# Mutating an antibody Fv against Veg protein

The target is Veg protein from the Terrabacteria group, possibly a single domain of it. All structures and effects described here are model predictions, untested by experiment.

Target sequence: MIEKIKNNLKEHLGEEVKIVFNSGRNRVEEYNAIITQMYNFVFVVKLIDGVNETKSFTYSDILTQTVEIQYQQK

Starting Fv: VH: QVQLVESGPEMRKPGESLKISCKTSGYTFTDYSIAWVRQLPGKGLQWMGIIYTGSGRTRYHPSVQGHVTMSTDSSLTTAYLQWSSLKASDTGIYYCARDSDSEGNYLFWASWGQGTLVTVSS VL: DIQLTQSPDSLAVSLGERATINCKSSQSLSFGDDDLAFLAWYQHKSGQPPKLLFFWGSIRASGVSDRFSGSGSGTDFTLTIDNLQAEDVALYYCQHALRGMYNFGQGTKLEIK

Numbering runs sequentially along each chain, and antibody residues are labelled heavy or light.

In the starting design, CDR-H2 meets a target helix and the strand after it. Heavy Y52, S55 and R57 surround target E11, while heavy R57 and R59 form salt bridges with target E15. In CDR-H3, heavy Y106 and L107 rest on target K10 and L13. Light F31 and F38 cover the target's strands around I34 and T36, and light R99 pairs with target E16.

Each trial is compared with the parent sequence, the best design up to that point.

## Trial 1: heavy D31T, heavy A110G, light G57A

None of the original residues touches the target steadily. What these mutations do, in the model, is boost binding, and the variant becomes the parent sequence.

The pose shifts: heavy T31 makes a backbone hydrogen bond to target K10, heavy Y106 reaches target M38, and heavy R57 loses its bridge to target E15. The other mutated sites remain out of contact, and no single mutation can be credited.

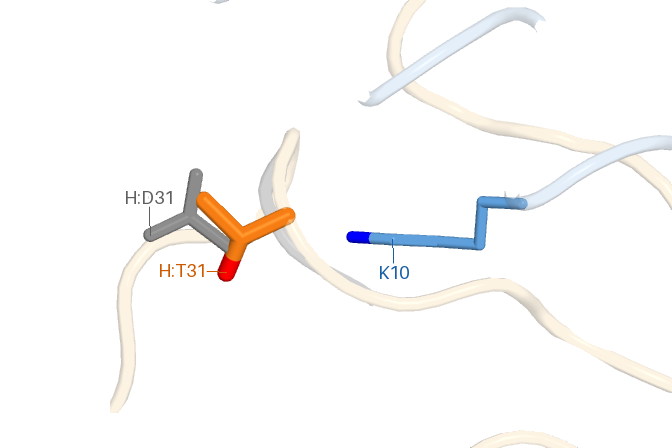
Heavy D31T near target K10, with the old binder laid onto the new pose (old side chain gray, new orange, target blue). Here and below, any dashes link polar atoms that lie close in one sampled model; only those that persist from model to model count as bonds in the text.

## Trial 2: heavy L107H, light A97E

Heavy L107 packs against target L13, and light A97 grazes target G14. If these mutations are introduced, predicted binding weakens sharply.

No reliable pose emerges, and the parent sequence stays. Polar histidine may be a poor partner for leucine, and glutamate may crowd the target's backbone.

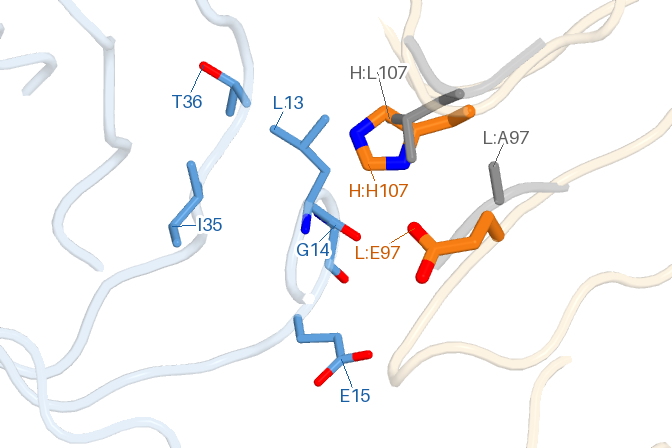
Heavy L107H and light A97E near target L13 and G14, overlaid on the parent's pose.

## Trial 3: heavy Y52F, heavy G104Q

Heavy Y52 lies against target E11, and heavy G104 hydrogen-bonds with target M38, backbone to backbone. The pair is expected to leave binding about as is, so it is not kept.

Phenylalanine still packs against E11, suggesting that the hydroxyl is dispensable. Glutamine only brushes target M38 and Y39, while heavy R57 trades its bridge to E11 for one to target E15.

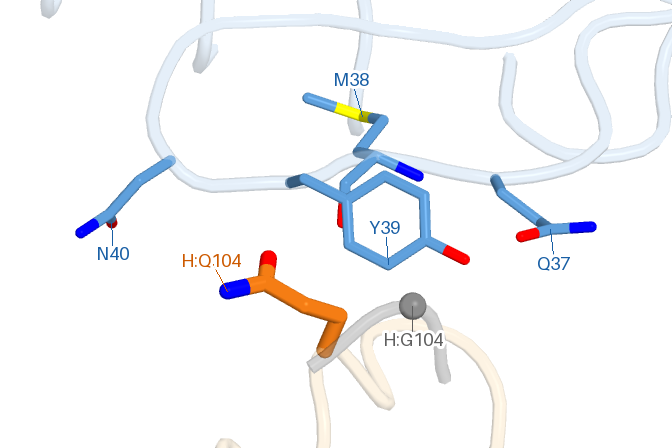
Heavy G104Q beside target M38 and Y39.

## Trial 4: heavy G104I, Y106S and L107F

Heavy G104 bonds to target M38, heavy Y106 spans target K10, L13 and M38, and heavy L107 meets L13. The modelled effect is to reduce binding greatly.

The variant has no dependable pose and is dropped. Reshaping so much of CDR-H3 at once probably spoils its fit.

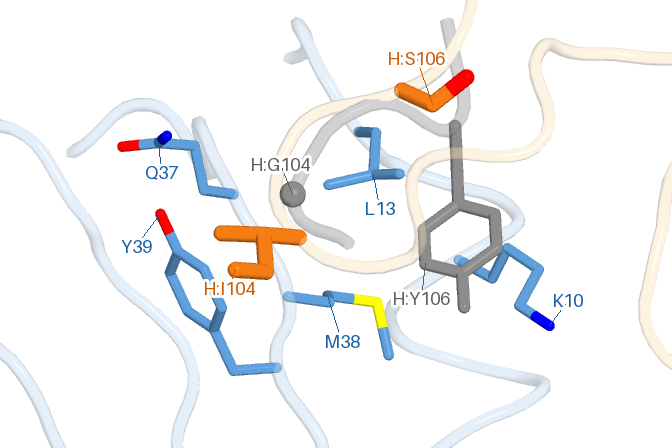
Heavy G104I and Y106S near target K10, L13 and M38, overlaid on the parent's pose.

## Trial 5: heavy Y52D, heavy L107A, light R99K

Heavy Y52 and L107 contact target E11 and L13. Light R99 binds the backbone of target G14 and bridges to target E16. With these mutations, predicted binding falls steeply, and the parent sequence stands.

The binding mode becomes uncertain. Lysine preserves the charge, but aspartate may repel E11, and alanine offers L13 little surface.

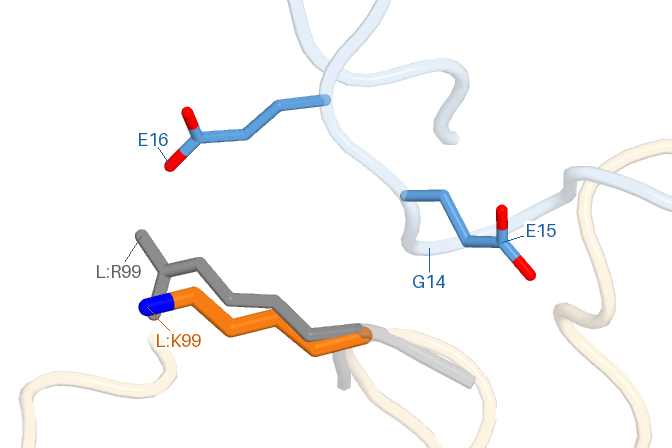
Light R99K near target G14 and E16, overlaid on the parent's pose.

## Trial 6: heavy Y52R, R59Y and G104Y

The original residues contact target E11, E15 and M38, respectively. This set is expected to weaken binding severely and is discarded.

The model cannot place the variant with confidence. Losing the positive charge facing E15 could contribute, as could replacing glycine with a bulky ring.

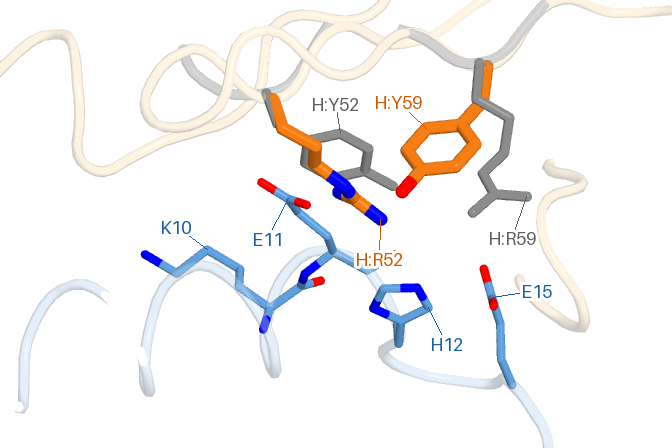
Heavy R59Y and Y52R near target E11 and E15, overlaid on the parent's pose.

## Trial 7: heavy Y106S, light D35G

Heavy Y106 covers target K10, L13 and M38, whereas light D35 has no stable contact. What the pair does, in the prediction, is leave binding roughly as it was. The parent sequence is retained.

Serine touches only K10, and in a shifted pose light F31 picks up target T36. The tyrosine ring thus seems dispensable, at least alongside light D35G.

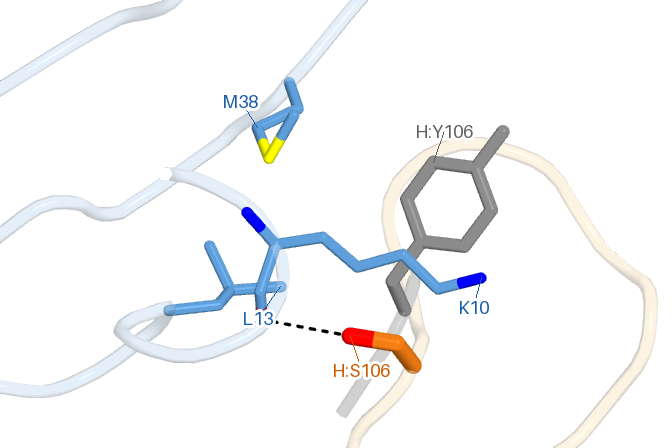
Heavy Y106S beside target K10, L13 and M38.

## Trial 8: heavy T31K, heavy Y52D, light G32E

Heavy T31 bonds to target K10, heavy Y52 rests on target E11, and light G32 skims target N52. If all are introduced, modelled binding becomes much weaker, so none is kept.

No convincing pose is found. Like charges may be responsible, with lysine near K10 and aspartate near E11.

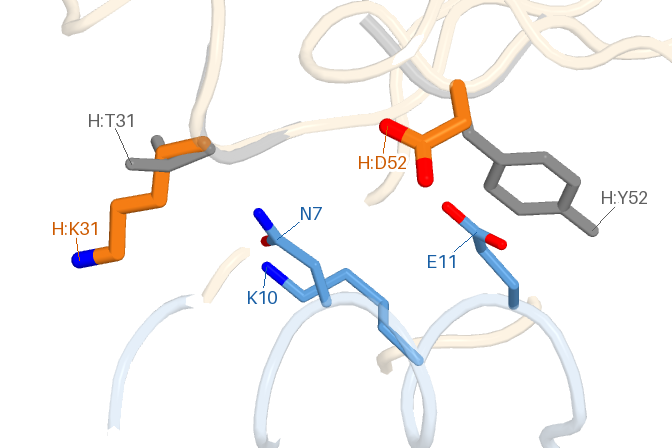
Heavy Y52D and T31K near target K10 and E11, overlaid on the parent's pose.

## Trial 9: heavy Y52R and R59H

Heavy Y52 packs against target E11, and heavy R59 bridges to target E15. These mutations are expected to weaken binding greatly and are set aside.

The pose is again unresolved. Although arginine complements E11 in charge, it may pack less well than a ring. Histidine, short and mostly neutral, is unlikely to preserve the bridge.

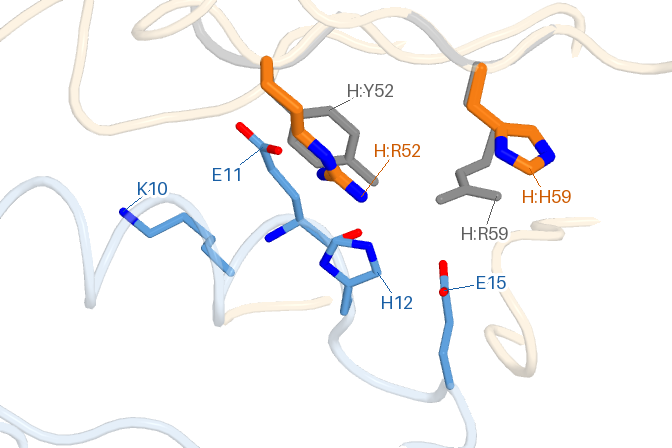
Heavy R59H and Y52R near target E11 and E15, overlaid on the parent's pose.

## Trial 10: heavy T31D and G104D

Heavy T31 and G104 make backbone hydrogen bonds to target K10 and M38. Their replacement reduces predicted binding, and the parent sequence stays.

In the shifted pose, the restored heavy D31 still bonds to K10, so that bond does not require threonine. Heavy D104 has no steady contact, and heavy Y106 leaves M38. A looser hold around M38 may contribute, though glutamine at heavy 104 also gives up the backbone bond, without a net cost in trial 3.

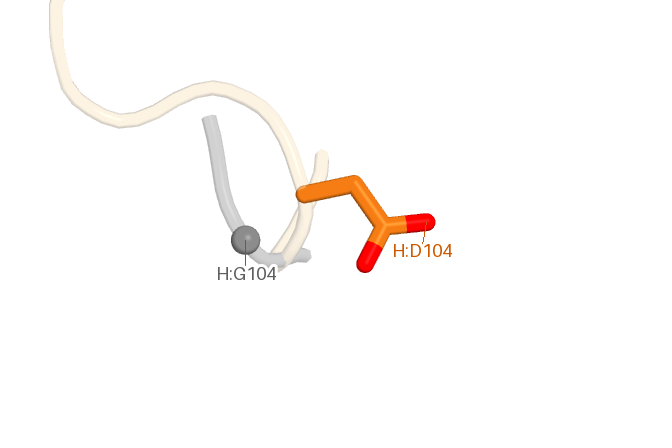
Heavy G104D, with the old binder laid onto the new pose and no target residue close enough to draw.

## Trial 11: light F31L and F38L

Light F31 packs against target I34 and I48 and makes a backbone hydrogen bond to target K46. Light F38 covers target G14 and I34. If both become leucine, predicted binding drops heavily, so the phenylalanines stay.

No trustworthy pose remains. Leucine is also hydrophobic, which suggests that this patch needs the breadth of at least one ring.

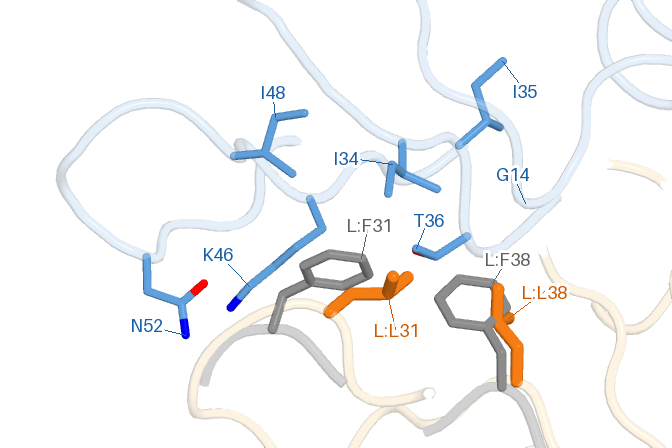
Light F31L and F38L near target G14, I34, K46 and I48.

## Trial 12: heavy R59G, heavy L107Y, light G100R

Heavy R59 pairs with target E15, heavy L107 meets target L13, and light G100 just reaches E15. The combination is expected to weaken binding markedly and is dropped.

Its placement is uncertain. The added arginine apparently cannot offset the lost one, or tyrosine may be too large beside L13.

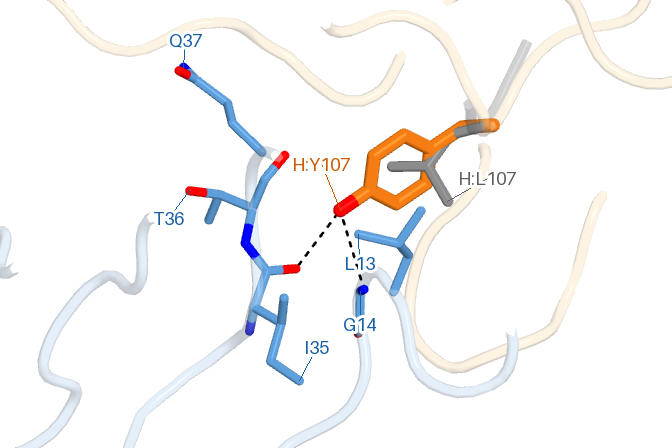
Heavy L107Y near target L13 and T36.

## Trial 13: heavy S55D, light R99N

Heavy S55 hydrogen-bonds to target E11, while light R99 holds target G14 and E16. What these mutations do, computationally, is reduce binding drastically. The parent sequence is unchanged.

The model settles on no clear pose. Both mutations make the binder more negative opposite target glutamates, a plausible cause.

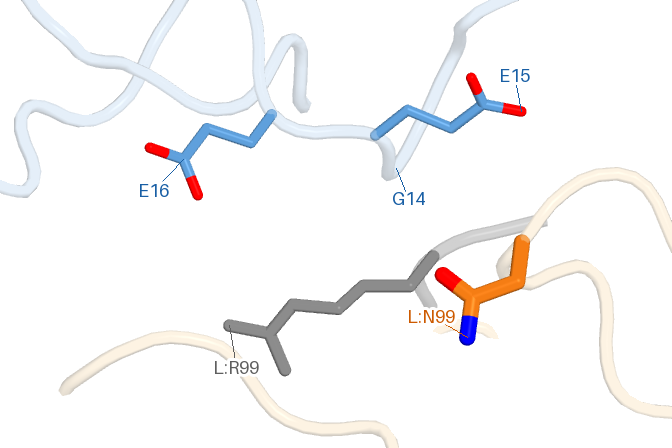
Light R99N near target G14, E15 and E16.

## Trial 14: heavy S55G and S102D

Heavy S55 bonds to target E11, and heavy S102 has no lasting contact. If this pair is introduced, predicted binding improves, and the variant becomes the parent sequence.

Glycine merely grazes target N7 and E11, and aspartate makes no steady contact. Neighboring heavy E103 gains a backbone hydrogen bond to target Y39, while the contacts of heavy Y106 with target L13 and light F31 with target K46 loosen. CDR-H3 may be settling differently, but the mutated residues' own contacts do not explain the gain.

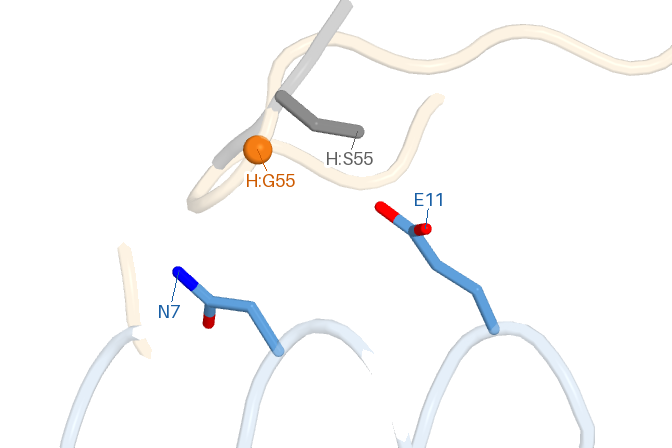
Heavy S55G beside target N7 and E11.

## Trial 15: light F31N and D33T

Light F31 rests on target I34 and I48, and light D33 brushes target N52. The pair is expected to weaken binding substantially and is not kept.

No reliable pose results. Small, polar asparagine probably covers the isoleucines poorly, consistent with trial 11.

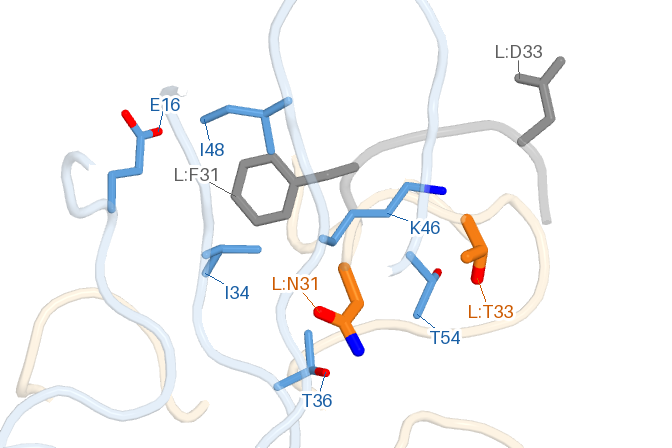
Light F31N and D33T near target I34, K46 and I48, overlaid on the parent's pose.

## Trial 16: heavy G55E and G104D

Heavy G55 sits lightly against target N7 and E11, and heavy G104 bonds to target M38. The computed effect is to cut binding sharply, so both glycines stay.

The pose is uncertain. Glutamate may repel E11, as aspartate may in trial 13, and heavy G104D also features in the weaker variant of trial 10.

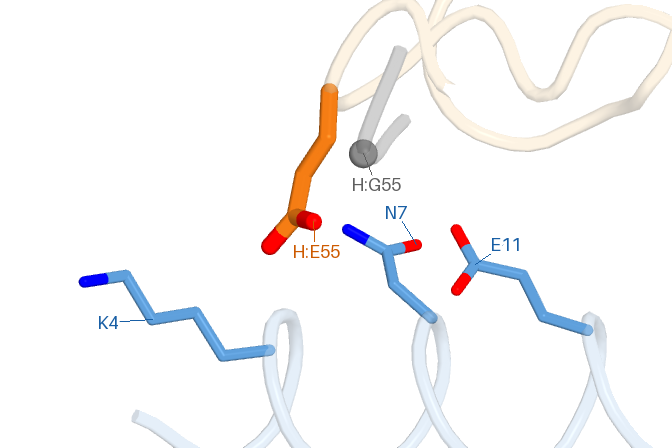
Heavy G55E near target N7 and E11, overlaid on the parent's pose.

## Trial 17: heavy R59K, light D35K

In the current parent sequence, heavy R59 bonds to the backbone of target E11 and bridges to target E15, while light D35 bridges to target K46. With both mutations, predicted binding improves, and they are kept.

Heavy K59 preserves the arginine's interactions, whereas light K35 loses steady contact. Heavy R57 regains target H12 and E15, and heavy Y106 regains target L13. The slimmer lysine may give heavy R57 room, though neither mutation is tested alone.

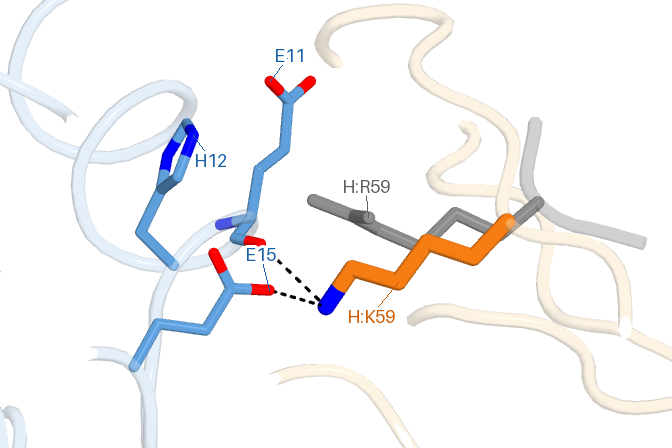
Heavy R59K beside target E11, H12 and E15.

## What the predictions favor

The best design carries heavy D31T, S55G, R59K, S102D and A110G, with light D35K and G57A. It has a confidently modelled interface and far better predicted binding than the start.

Final Fv: VH: QVQLVESGPEMRKPGESLKISCKTSGYTFTTYSIAWVRQLPGKGLQWMGIIYTGGGRTKYHPSVQGHVTMSTDSSLTTAYLQWSSLKASDTGIYYCARDSDDEGNYLFWGSWGQGTLVTVSS VL: DIQLTQSPDSLAVSLGERATINCKSSQSLSFGDDKLAFLAWYQHKSGQPPKLLFFWASIRASGVSDRFSGSGSGTDFTLTIDNLQAEDVALYYCQHALRGMYNFGQGTKLEIK

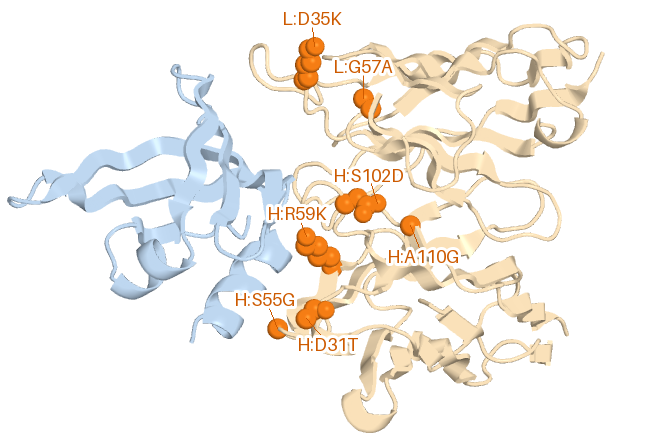
The final complex, with the target pale blue, the binder pale orange and side chains that differ from the start as orange spheres.

Because mutations come in groups, the preferences at individual positions are inferences. Opposite the target's acidic E11, E15 and E16, the predictions favor long, positive side chains: heavy R57, lysine or arginine at heavy 59, and light R99. They also favor an aromatic ring at heavy 52 and a small, neutral residue at heavy 55.

The target's nonpolar surface appears to suit leucine at heavy 107, against L13, and phenylalanines at light 31 and 38, around I34. At the edges, light D34 pairs with target K46, and heavy T31, E103 and G104 supply backbone hydrogen bonds to target K10 and Q37 to Y39. Glycine is the safest choice at heavy 104, although glutamine seems tolerated there, as does serine at heavy 106.

The predictions argue against acidic residues at heavy 52, 55 or 104, removing the positive charges facing target E15 and E16, replacing heavy L107, and shrinking the light-chain rings.